Recognition of a charged helical surface by a nanobody

A largely helical surface that mixes lysines and glutamates with leucines and phenylalanines poses a double problem: a binder must cover the nonpolar groups without leaving the charges stripped of water and unpaired. The site on this bacterial TfoX N-terminal domain-containing protein was such a surface.

Target sequence: MEEQKALFEQIRAKLIEKEKLVTTGKMMSTEAIKYDGNVFAFISKNGNMVFKFGKNFDPEAQDFESIPFNPFKNKGPLAGWFEVSFSQQELWESLTLEALTVIKKNK

Starting nanobody (VHH): EVQLVESGGGLVQPGRSLTLSCAASGFTVSSYLMGWYRQAPGKQRELVAAIVDDLITYADSVKGRFTISRDNAKNSIYLQMNSLRPEDTALYYCAAVNATNLRRYWGQGTQVTVSS

Co-folded model of the target and the binder:
């Protein structure tokens, strides 16, 4: 948990330093990363990163594992959001940059 | 068809330099997220450097030693690797990411070996 949060915070700080519109935020009571006021990544309560890759993202076409993020008990997953476990922590920085690129182009 | 062709790898002594090149076809490098990744045996592929629009980022382990650049006229990206260390030994891949759907394309890789 501390390692996962530390890596998340390091990635966020690096982006904030380089991008004026990237800021801290909250998502479902956890720490998040925003672009121009909109969250595009956060750390889950389980210590995994969750990314807004969008509805065109195909998890089965990737060379890494992700699952649709589902915060709901009685519904399907939140569309366009995907969870990537800490076991793939070496991918977190690049995936954060990719999610940033997606939110920039969807504005 | 998207293709990425890396070149410039080799065997070098510690402290020396190499320049990697990646020639792209089937898309314009300026419109994609472009990056260099590396994979050492038994490890996951990791980001070394990326360039998208005006944003350039480096892995902490290479910052100050490696430089990514983009030449739109040649539709290519480069990685200048200075002050090479044995821990830089890896297969280096060029990657292109479509920002609309995050479809990712990889080159075949070019081997860099740093050994005394």
């Amino acid at each position: 948990m501390e390692e996962q949060k530390a890596l998340f915070e390091q990635i966020r700080a690096k982006l904030i330093e380089k991008e004026k519109l990237v800021t801290t935020g909250k998502m479902m009571s956890t720490e998040a990363i925003k672009y121009d006021g909109n969250v595009f990544a956060f750390i889950s309560k389980n210590g995994n990163m969750v990314f807004k890759f969008g509805k065109n993202f195909d998890p089965e076409a990737q060379d890494f594992e992700s699952i649709p993020f589902n915060p709901f008990k009685n519904k399907g997953p939140l569309a366009g959001w995907f969870e990537v476990s800490f076991s793939q922590q070496e991918l977190w920085e690049s995936l954060t940059l990719e999610a940033l690129t997606v939110i920039k182009k969807n504005k | 068809e998207v293709q990425l062709v890396e070149s410039g790898g080799g065997l070098v002594q510690p402290g020396r330099s190499l320049t990697l090149s990646c020639a792209a076809s089937g898309f314009t490098v300026s419109s994609y997220l472009m990056g260099w990744y590396r994979q050492a045996p038994g490890k996951q592929r990791e980001l070394v450097a990326a360039i998208v629009d005006d944003l350039i980022t480096y892995a902490d382990s290479v910052k100050g030693r490696f430089t990514i650049s983009r030449d739109n006229a040649k539709n290519s990206i480069y990685l200048q690797m200075n002050s090479l260390r044995p821990e830089d030994t890896a297969l280096y891949y060029c990657a292109a990411v479509n920002a609309t759907n995050l479809r990712r394309y990889w080159g075949q890789g070019t081997q860099v070996t740093v050994s005394s």

All structures and changes in binding were computed, not measured. Numbering is sequential along each chain rather than by an antibody scheme, and residues belong to the binder unless assigned to the target. Each trial mutated the best design so far, called the incumbent.

Trial 1. Leu33 in CDR1, which rested on target Leu97 and Glu98, was mutated to Ile, and Thr100 in CDR3, which grazed target Asn56, to Asp. With these mutations, the modelled complex seemed more tightly bound, and the variant became the incumbent. Ile33 lay against target Glu98 and Thr101, while Asp100 remained peripheral. Val52 gained contact with target Leu97 and Arg104 a hydrogen bond to target Gln62, suggesting a better overall fit.

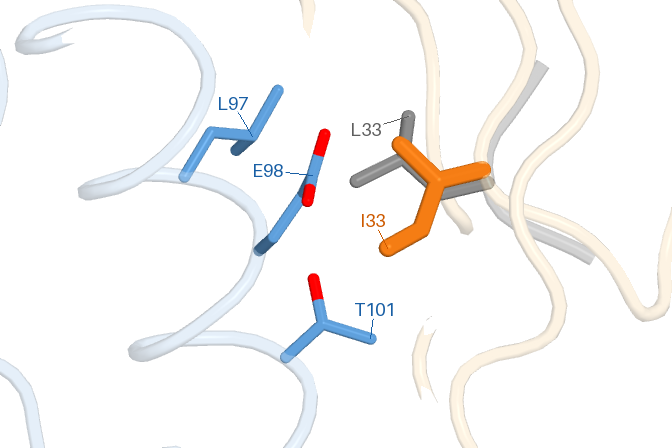
Leu33 (gray) to Ile (orange), with target Leu97, Glu98 and Thr101 in blue. In every panel, a dashed line is a polar contact in that particular model; some don't hold up in repeat predictions, and the text doesn't count them.

Trial 2. The mutations were Ile33 to Trp, Thr57 to Tyr and Arg104 to Tyr. Ile33 had touched target Glu98 and Thr101, Thr57 in CDR2 had hydrogen-bonded to target Glu93, and Arg104 in CDR3 had formed salt bridges with target Asp63 and Glu98. According to the structural model, the set greatly decreased binding. No reliable pose emerged, so crowding by three aromatic rings and loss of charge pairing remained conjectures.

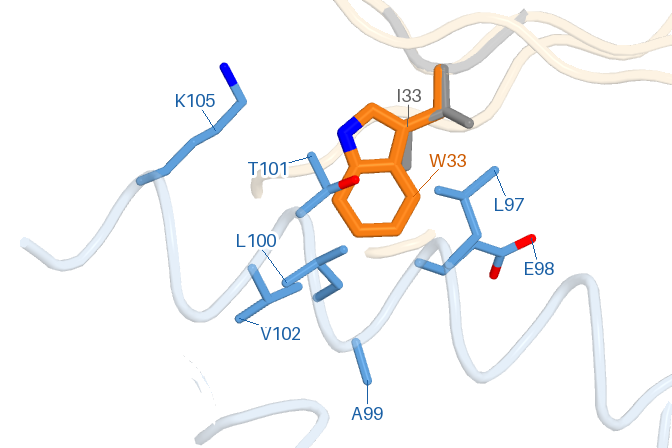
Ile33 to Trp, laid onto the earlier pose, near target Leu97, Glu98, Thr101 and Lys105.

Trial 3. Ile33 to Gly, Ala99 to Arg and Asp100 to Thr altered residues that had touched, respectively, target Glu98 and Thr101, target Lys105 and, faintly, target Asn56. Where these mutations were made, predicted affinity fell steeply. All three new residues made only marginal contact, and framework Gln44 and Leu47 lost their packing on target Glu90 and Ser94. Glycine probably left a hollow against the helix.

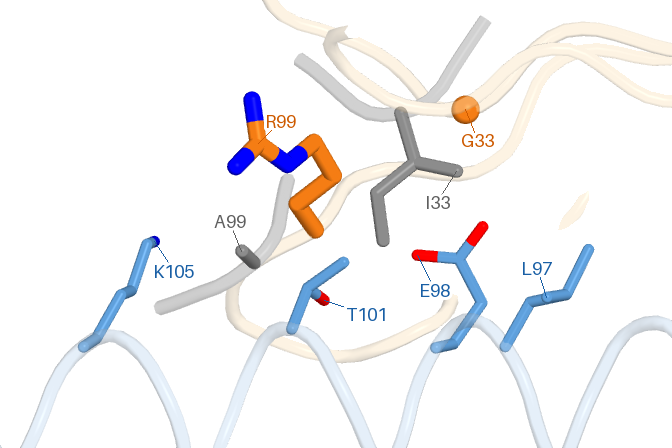
Ala99 to Arg and Ile33 to Gly, with target Leu97, Glu98, Thr101 and Lys105.

Trial 4. Ile56, which had a backbone hydrogen bond to target Lys18, was mutated to Met, and Asn101, which lay against target Asn56, to Thr. The variant was predicted to lose much affinity. Both contacts faded, and framework Asp60 lost its hydrogen bond to target Gln10. Flexible methionine may have supported the CDR2 backbone less well than isoleucine.

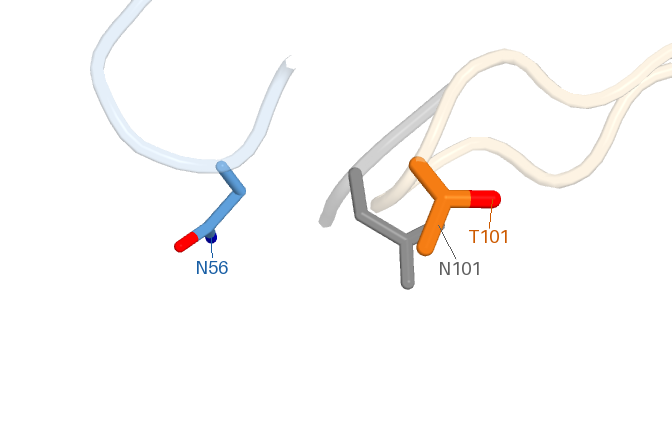
Asn101 to Thr, with target Asn56.

Trial 5. Ile33 to Gly and Ala99 to Arg, at the contacts with target Glu98, Thr101 and Lys105, were combined with Asn98 to Ser, at a position with no steady partner. Assessed in the model, the binder fell far short of the incumbent. Gly33 and Arg99 scarcely reached the target, Ser98 found no partner, and the framework packing lost in trial 3 was lost again. The two mutations shared with that trial were the likeliest causes.

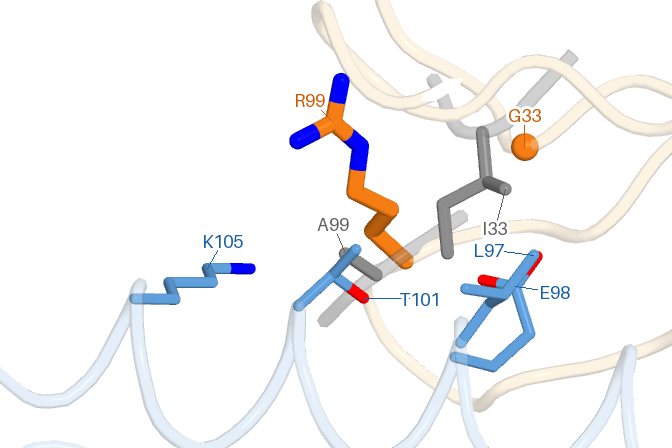
Ala99 to Arg and Ile33 to Gly, beside target Leu97, Glu98, Thr101 and Lys105.

Trial 6. The mutations were Val97 to Ser, Asp100 to Tyr and Arg104 to His. Val97 had leaned on target Glu98, Asp100 had grazed target Asn56, and Arg104 had engaged target Gln62, Asp63, Phe64 and Glu98. Carrying all three, the binder was essentially unchanged in predicted binding, and the incumbent stayed. Ser97 and His104 hydrogen-bonded to target Glu98, and Tyr100 to target Asn56, perhaps offsetting the lost salt bridges.

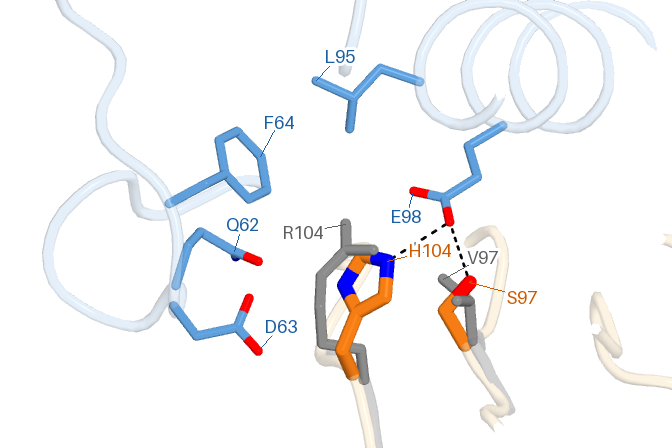
Arg104 to His and Val97 to Ser, with target Gln62, Asp63, Phe64 and Glu98.

Trial 7. Thr57, hydrogen-bonded to target Glu93, was mutated to Leu, and Arg104, paired with target Asp63 and Glu98, to Lys. With this pair, the modelled complex seemed more tightly bound, and both were kept. Leu57 nestled against target Lys14, Leu15 and Leu97, Lys104 retained only the bridge to target Glu98, and Ile56 lost its backbone hydrogen bond. Nonpolar burial between two helices plausibly outweighed the polar losses.

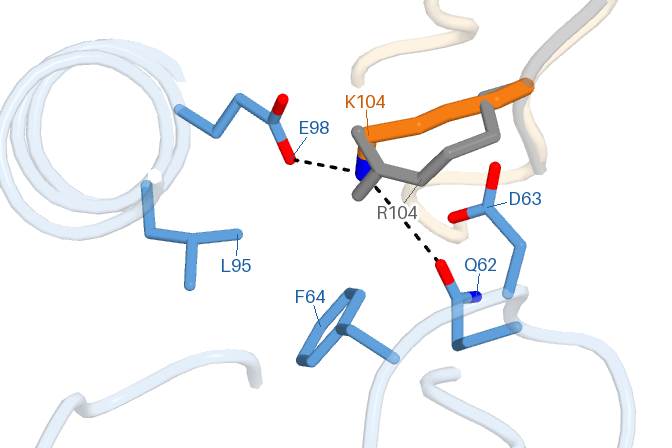
Arg104 to Lys, with target Gln62, Asp63, Phe64 and Glu98.

Trial 8. Leu57 to Thr was combined with Asp100 to Thr. Leu57 had covered target Lys14, Leu15 and Leu97, and Asp100 had by now formed a salt bridge with target Lys105. Where these mutations were made, predicted affinity slipped. The binder shifted: Thr57 touched target Leu97 and hydrogen-bonded to target Thr101 and target Lys104, while Ile33, Leu47 and Leu55 lost contacts. The new bonds apparently did not repay the lost packing and charge pair.

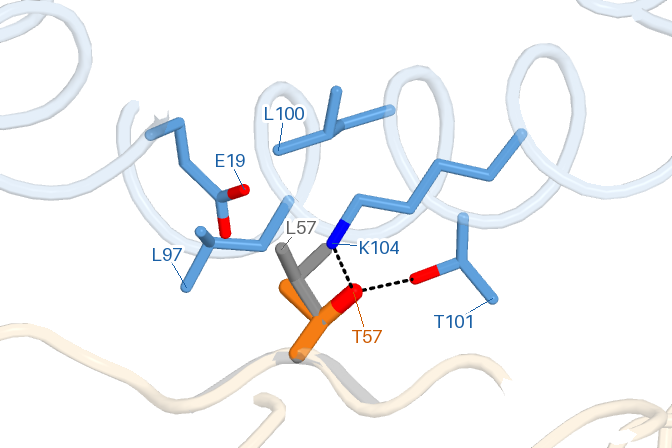
Leu57 to Thr, with the old binder laid onto the new pose, near target Leu97, Thr101 and Lys104.

Trial 9. Asp100, the partner of target Lys105, was mutated to Leu, and Asn101, resting on target Asn56, to Trp. The variant was predicted to lose affinity. Trp101 kept the same neighbour, which Leu100 merely brushed. The added bulk seemed to offer little in exchange for the salt bridge.

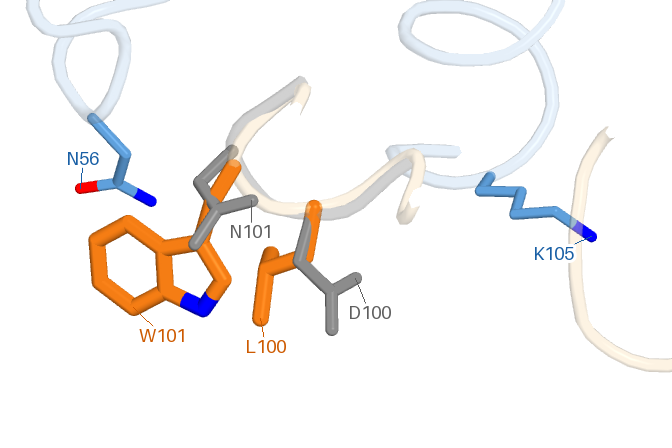
Asn101 to Trp and Asp100 to Leu, with target Asn56 and Lys105.

Trial 10. Ala99 to Arg, Asn101 to Thr and Arg103 to Asn altered residues that had touched target Lys105, Asn56 and, faintly, Gln62, respectively. Assessed in the model, the binder outperformed the incumbent and replaced it. Asn103 hydrogen-bonded to target Gln62 and Val52 settled against target Thr101, both plausible sources of the gain, while Arg99 and the binder's Thr101 made only glancing contacts. Their acceptance here pointed toward Gly33 and Met56 as the liabilities in trials 3 to 5.

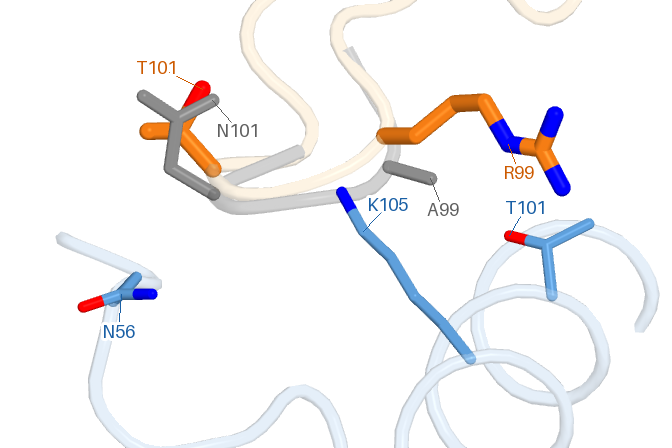
Asn101 to Thr and Ala99 to Arg, with target Asn56, Thr101 and Lys105.

Trial 11. The mutations were Val52 to Leu, Ile56 to Leu and Tyr58 to Phe. Val52 had rested on target Thr101, Ile56 had grazed target Lys18, and Tyr58 had made a backbone hydrogen bond to target Lys14. With these mutations, the modelled complex seemed far more loosely bound. Yet those contacts survived, Leu52 also reached target Leu97, and Arg99 bonded to target Thr101. The contacts did not explain the loss.

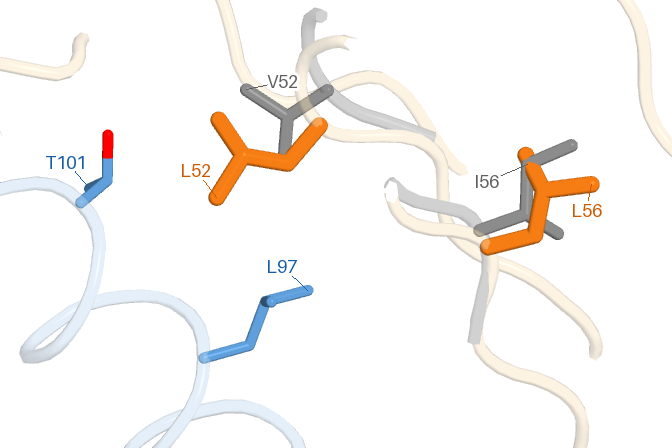
Val52 to Leu and Ile56 to Leu, with target Leu97 and Thr101.

Trial 12. Leu55, lying across target Lys18, Glu19 and Leu97, was mutated to Asp, and Arg99, skirting target Val102 and Lys105, to Ser. According to the structural model, the pair left binding about the same, and it was not kept. In a shifted pose, Asp55 formed a salt bridge with target Lys104, Ser99 met target Lys105, and framework Tyr37 bonded to target Glu98. Ile33 and Leu57 lost packing, in what appeared an even exchange.

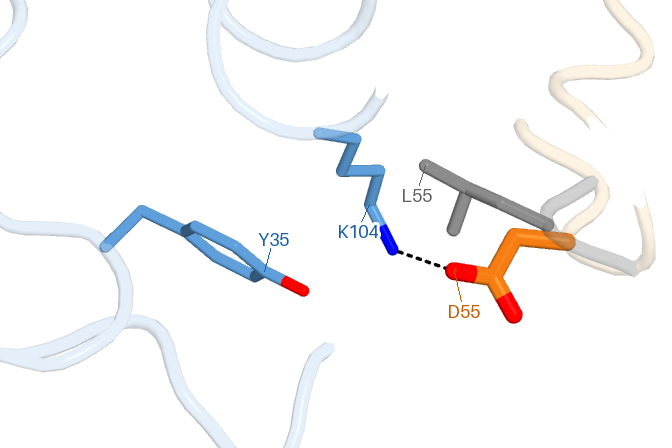
Leu55 to Asp, with the old binder laid onto the new pose, near target Tyr35 and Lys104.

Trial 13. Ile56 to Val, Leu57 to Val and Thr101 to Gly were made together. Leu57 had covered target Lys14, Glu93 and Leu97, while the other two had lightly touched target Lys18 and the loop around target Asn56. Where these mutations were made, predicted affinity dropped sharply. Val56 regained the backbone bond to target Lys18, but Val57 hardly reached its neighbours and Asn103 lost its hydrogen bond. Valine was probably too short at 57, and glycine may have loosened CDR3.

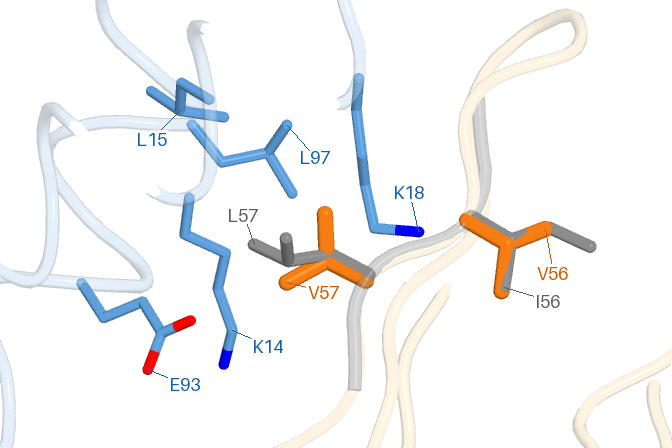
Leu57 to Val and Ile56 to Val, with target Lys14, Leu15, Lys18, Glu93 and Leu97.

Trial 14. Leu57, seated on target Lys14, Glu93 and Leu97, was mutated to Ile, and Tyr58, backbone-bonded to target Lys14, to Thr. The variant was predicted to keep roughly the affinity of the incumbent, which stayed. Ile57 held the same neighbours and added target Leu15 and Lys18, while Thr58 preserved the backbone bond. Either isomer apparently filled the space at 57, and the ring at 58 seemed dispensable.

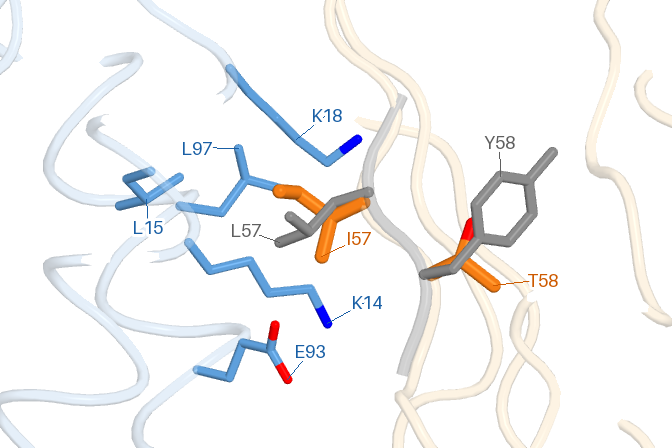
Leu57 to Ile and Tyr58 to Thr, with target Lys14, Leu15, Lys18, Glu93 and Leu97.

Trial 15. The mutations were Val52 to Ser, Asp100 to Trp and Lys104 to Tyr. Val52 had touched target Thr101, and the charged residues had paired with target Lys105 and Glu98, respectively. Assessed in the model, the binder greatly underperformed the incumbent. It could not be placed with confidence, possibly because a nonpolar contact and both CDR3 salt bridges were removed at once.

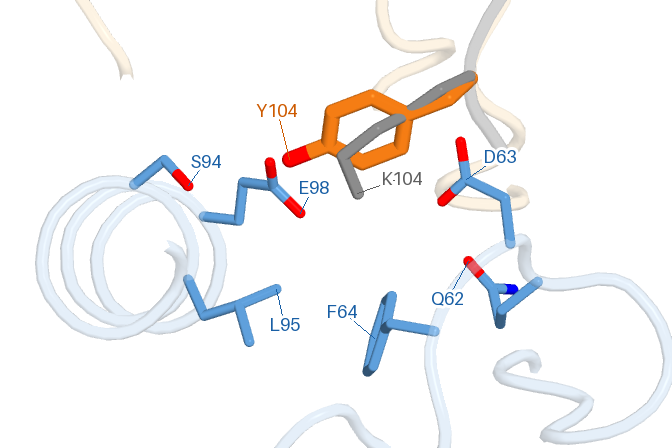
Lys104 to Tyr, laid onto the earlier pose, near target Asp63, Phe64, Ser94 and Glu98.

Trial 16. Leu57 to Val, Asp100 to Gln and Asn103 to Thr were combined. Leu57 had covered target Lys14, Glu93 and Leu97, Asp100 had paired with target Lys105, and Asn103 had bonded to target Gln62. Carrying these mutations, the binder was severely impaired in predicted binding. Each interaction dwindled to a glancing contact, consistent with lost reach at 57 and 103 and lost charge at 100.

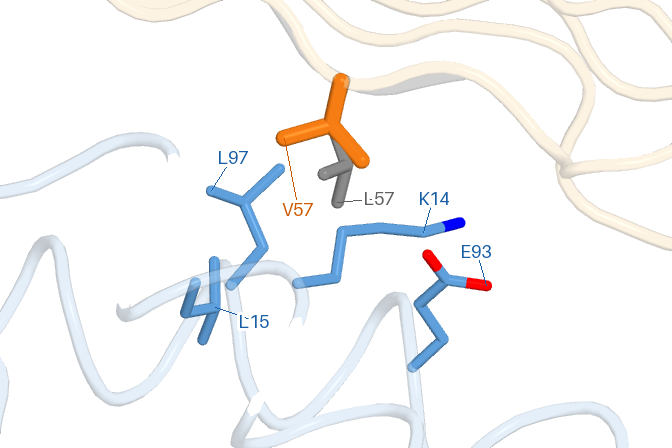
Leu57 to Val, with target Lys14, Leu15, Glu93 and Leu97.

Trial 17. Ala50 in CDR2, just within reach of target Leu97, was mutated to Asp, and Asn103, bonded to target Gln62, to Thr. With this pair, the modelled complex seemed much more loosely bound. Asp50 pressed against target Leu97, and Thr103 did not keep the hydrogen bond. Burying a carboxylate against leucine was probably costly, although the two effects were not separated.

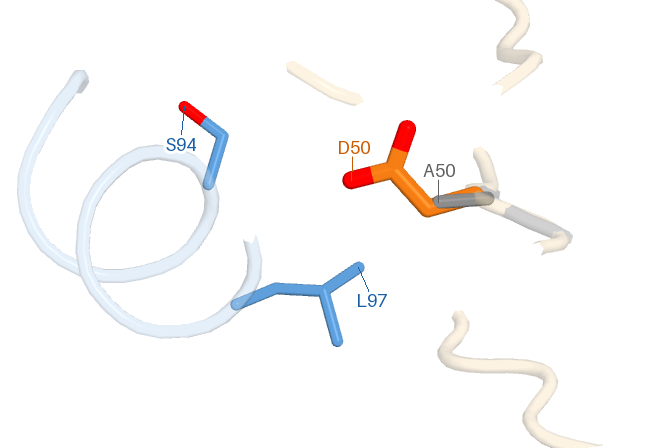
Ala50 to Asp, with target Ser94 and Leu97.

Trial 18. The mutations were Ile33 to Gly, Asn103 to Arg and Lys104 to Arg. Ile33 had rested on target Glu98 and Thr101, Asn103 had bonded to target Gln62, and Lys104 had paired with target Glu98. According to the structural model, the set greatly decreased binding. Arg104 kept the bridge and bonded to target Ser94, but Gly33 had no steady contact and Arg103 lost the hydrogen bond. Since earlier incumbents had carried both arginines, glycine was the chief suspect.

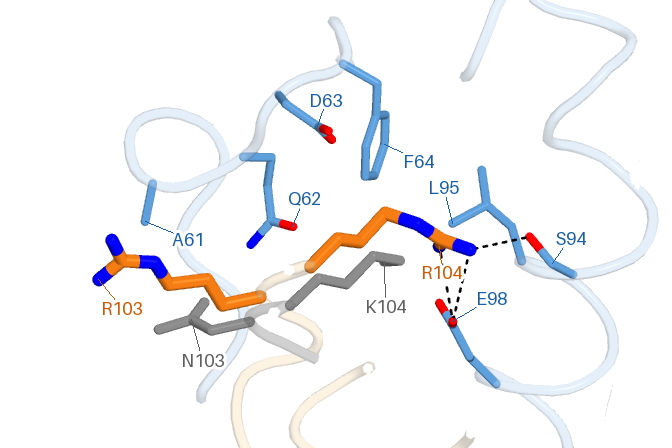
Lys104 to Arg and Asn103 to Arg, with target Ala61, Gln62, Ser94 and Glu98.

The best design was that of trial 10, carrying Leu33 to Ile, Thr57 to Leu, Ala99 to Arg, Thr100 to Asp, Asn101 to Thr, Arg103 to Asn and Arg104 to Lys. It was predicted to bind far better than the start, with a confidently modelled interface.

Final sequence: EVQLVESGGGLVQPGRSLTLSCAASGFTVSSYIMGWYRQAPGKQRELVAAIVDDLILYADSVKGRFTISRDNAKNSIYLQMNSLRPEDTALYYCAAVNRDTLNKYWGQGTQVTVSS

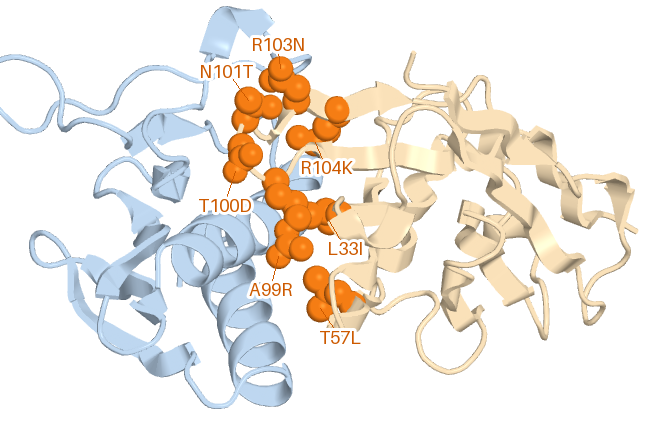
The final complex, with the target pale blue, the binder pale orange and side chains that differ from the start as orange spheres.

Because mutations always came in groups, the preferences of single positions were inferences. The predictions favored medium-sized aliphatic side chains against the helices: Ile33 on target Glu98 and Thr101, Val52 on target Thr101, and Leu or Ile at 57 between target Lys14 and Leu97. Leu102, never varied, lay against target Phe53, Phe57 and Val102. Around this core they favored matched polar groups, namely Asp100 for target Lys105, Asn103 for target Gln62, and a cation or histidine at 104 for target Glu98, with framework Asp60 and Trp106 holding target Lys14 and Asp63. Positions 58 and 99 appeared more tolerant. The predictions disfavored designs with Gly or Trp at 33, Asp at 50, Val at 57, Thr at 103, Tyr at 104 or any tested replacement of Ile56, and those that replaced Asp100 once its salt bridge had formed.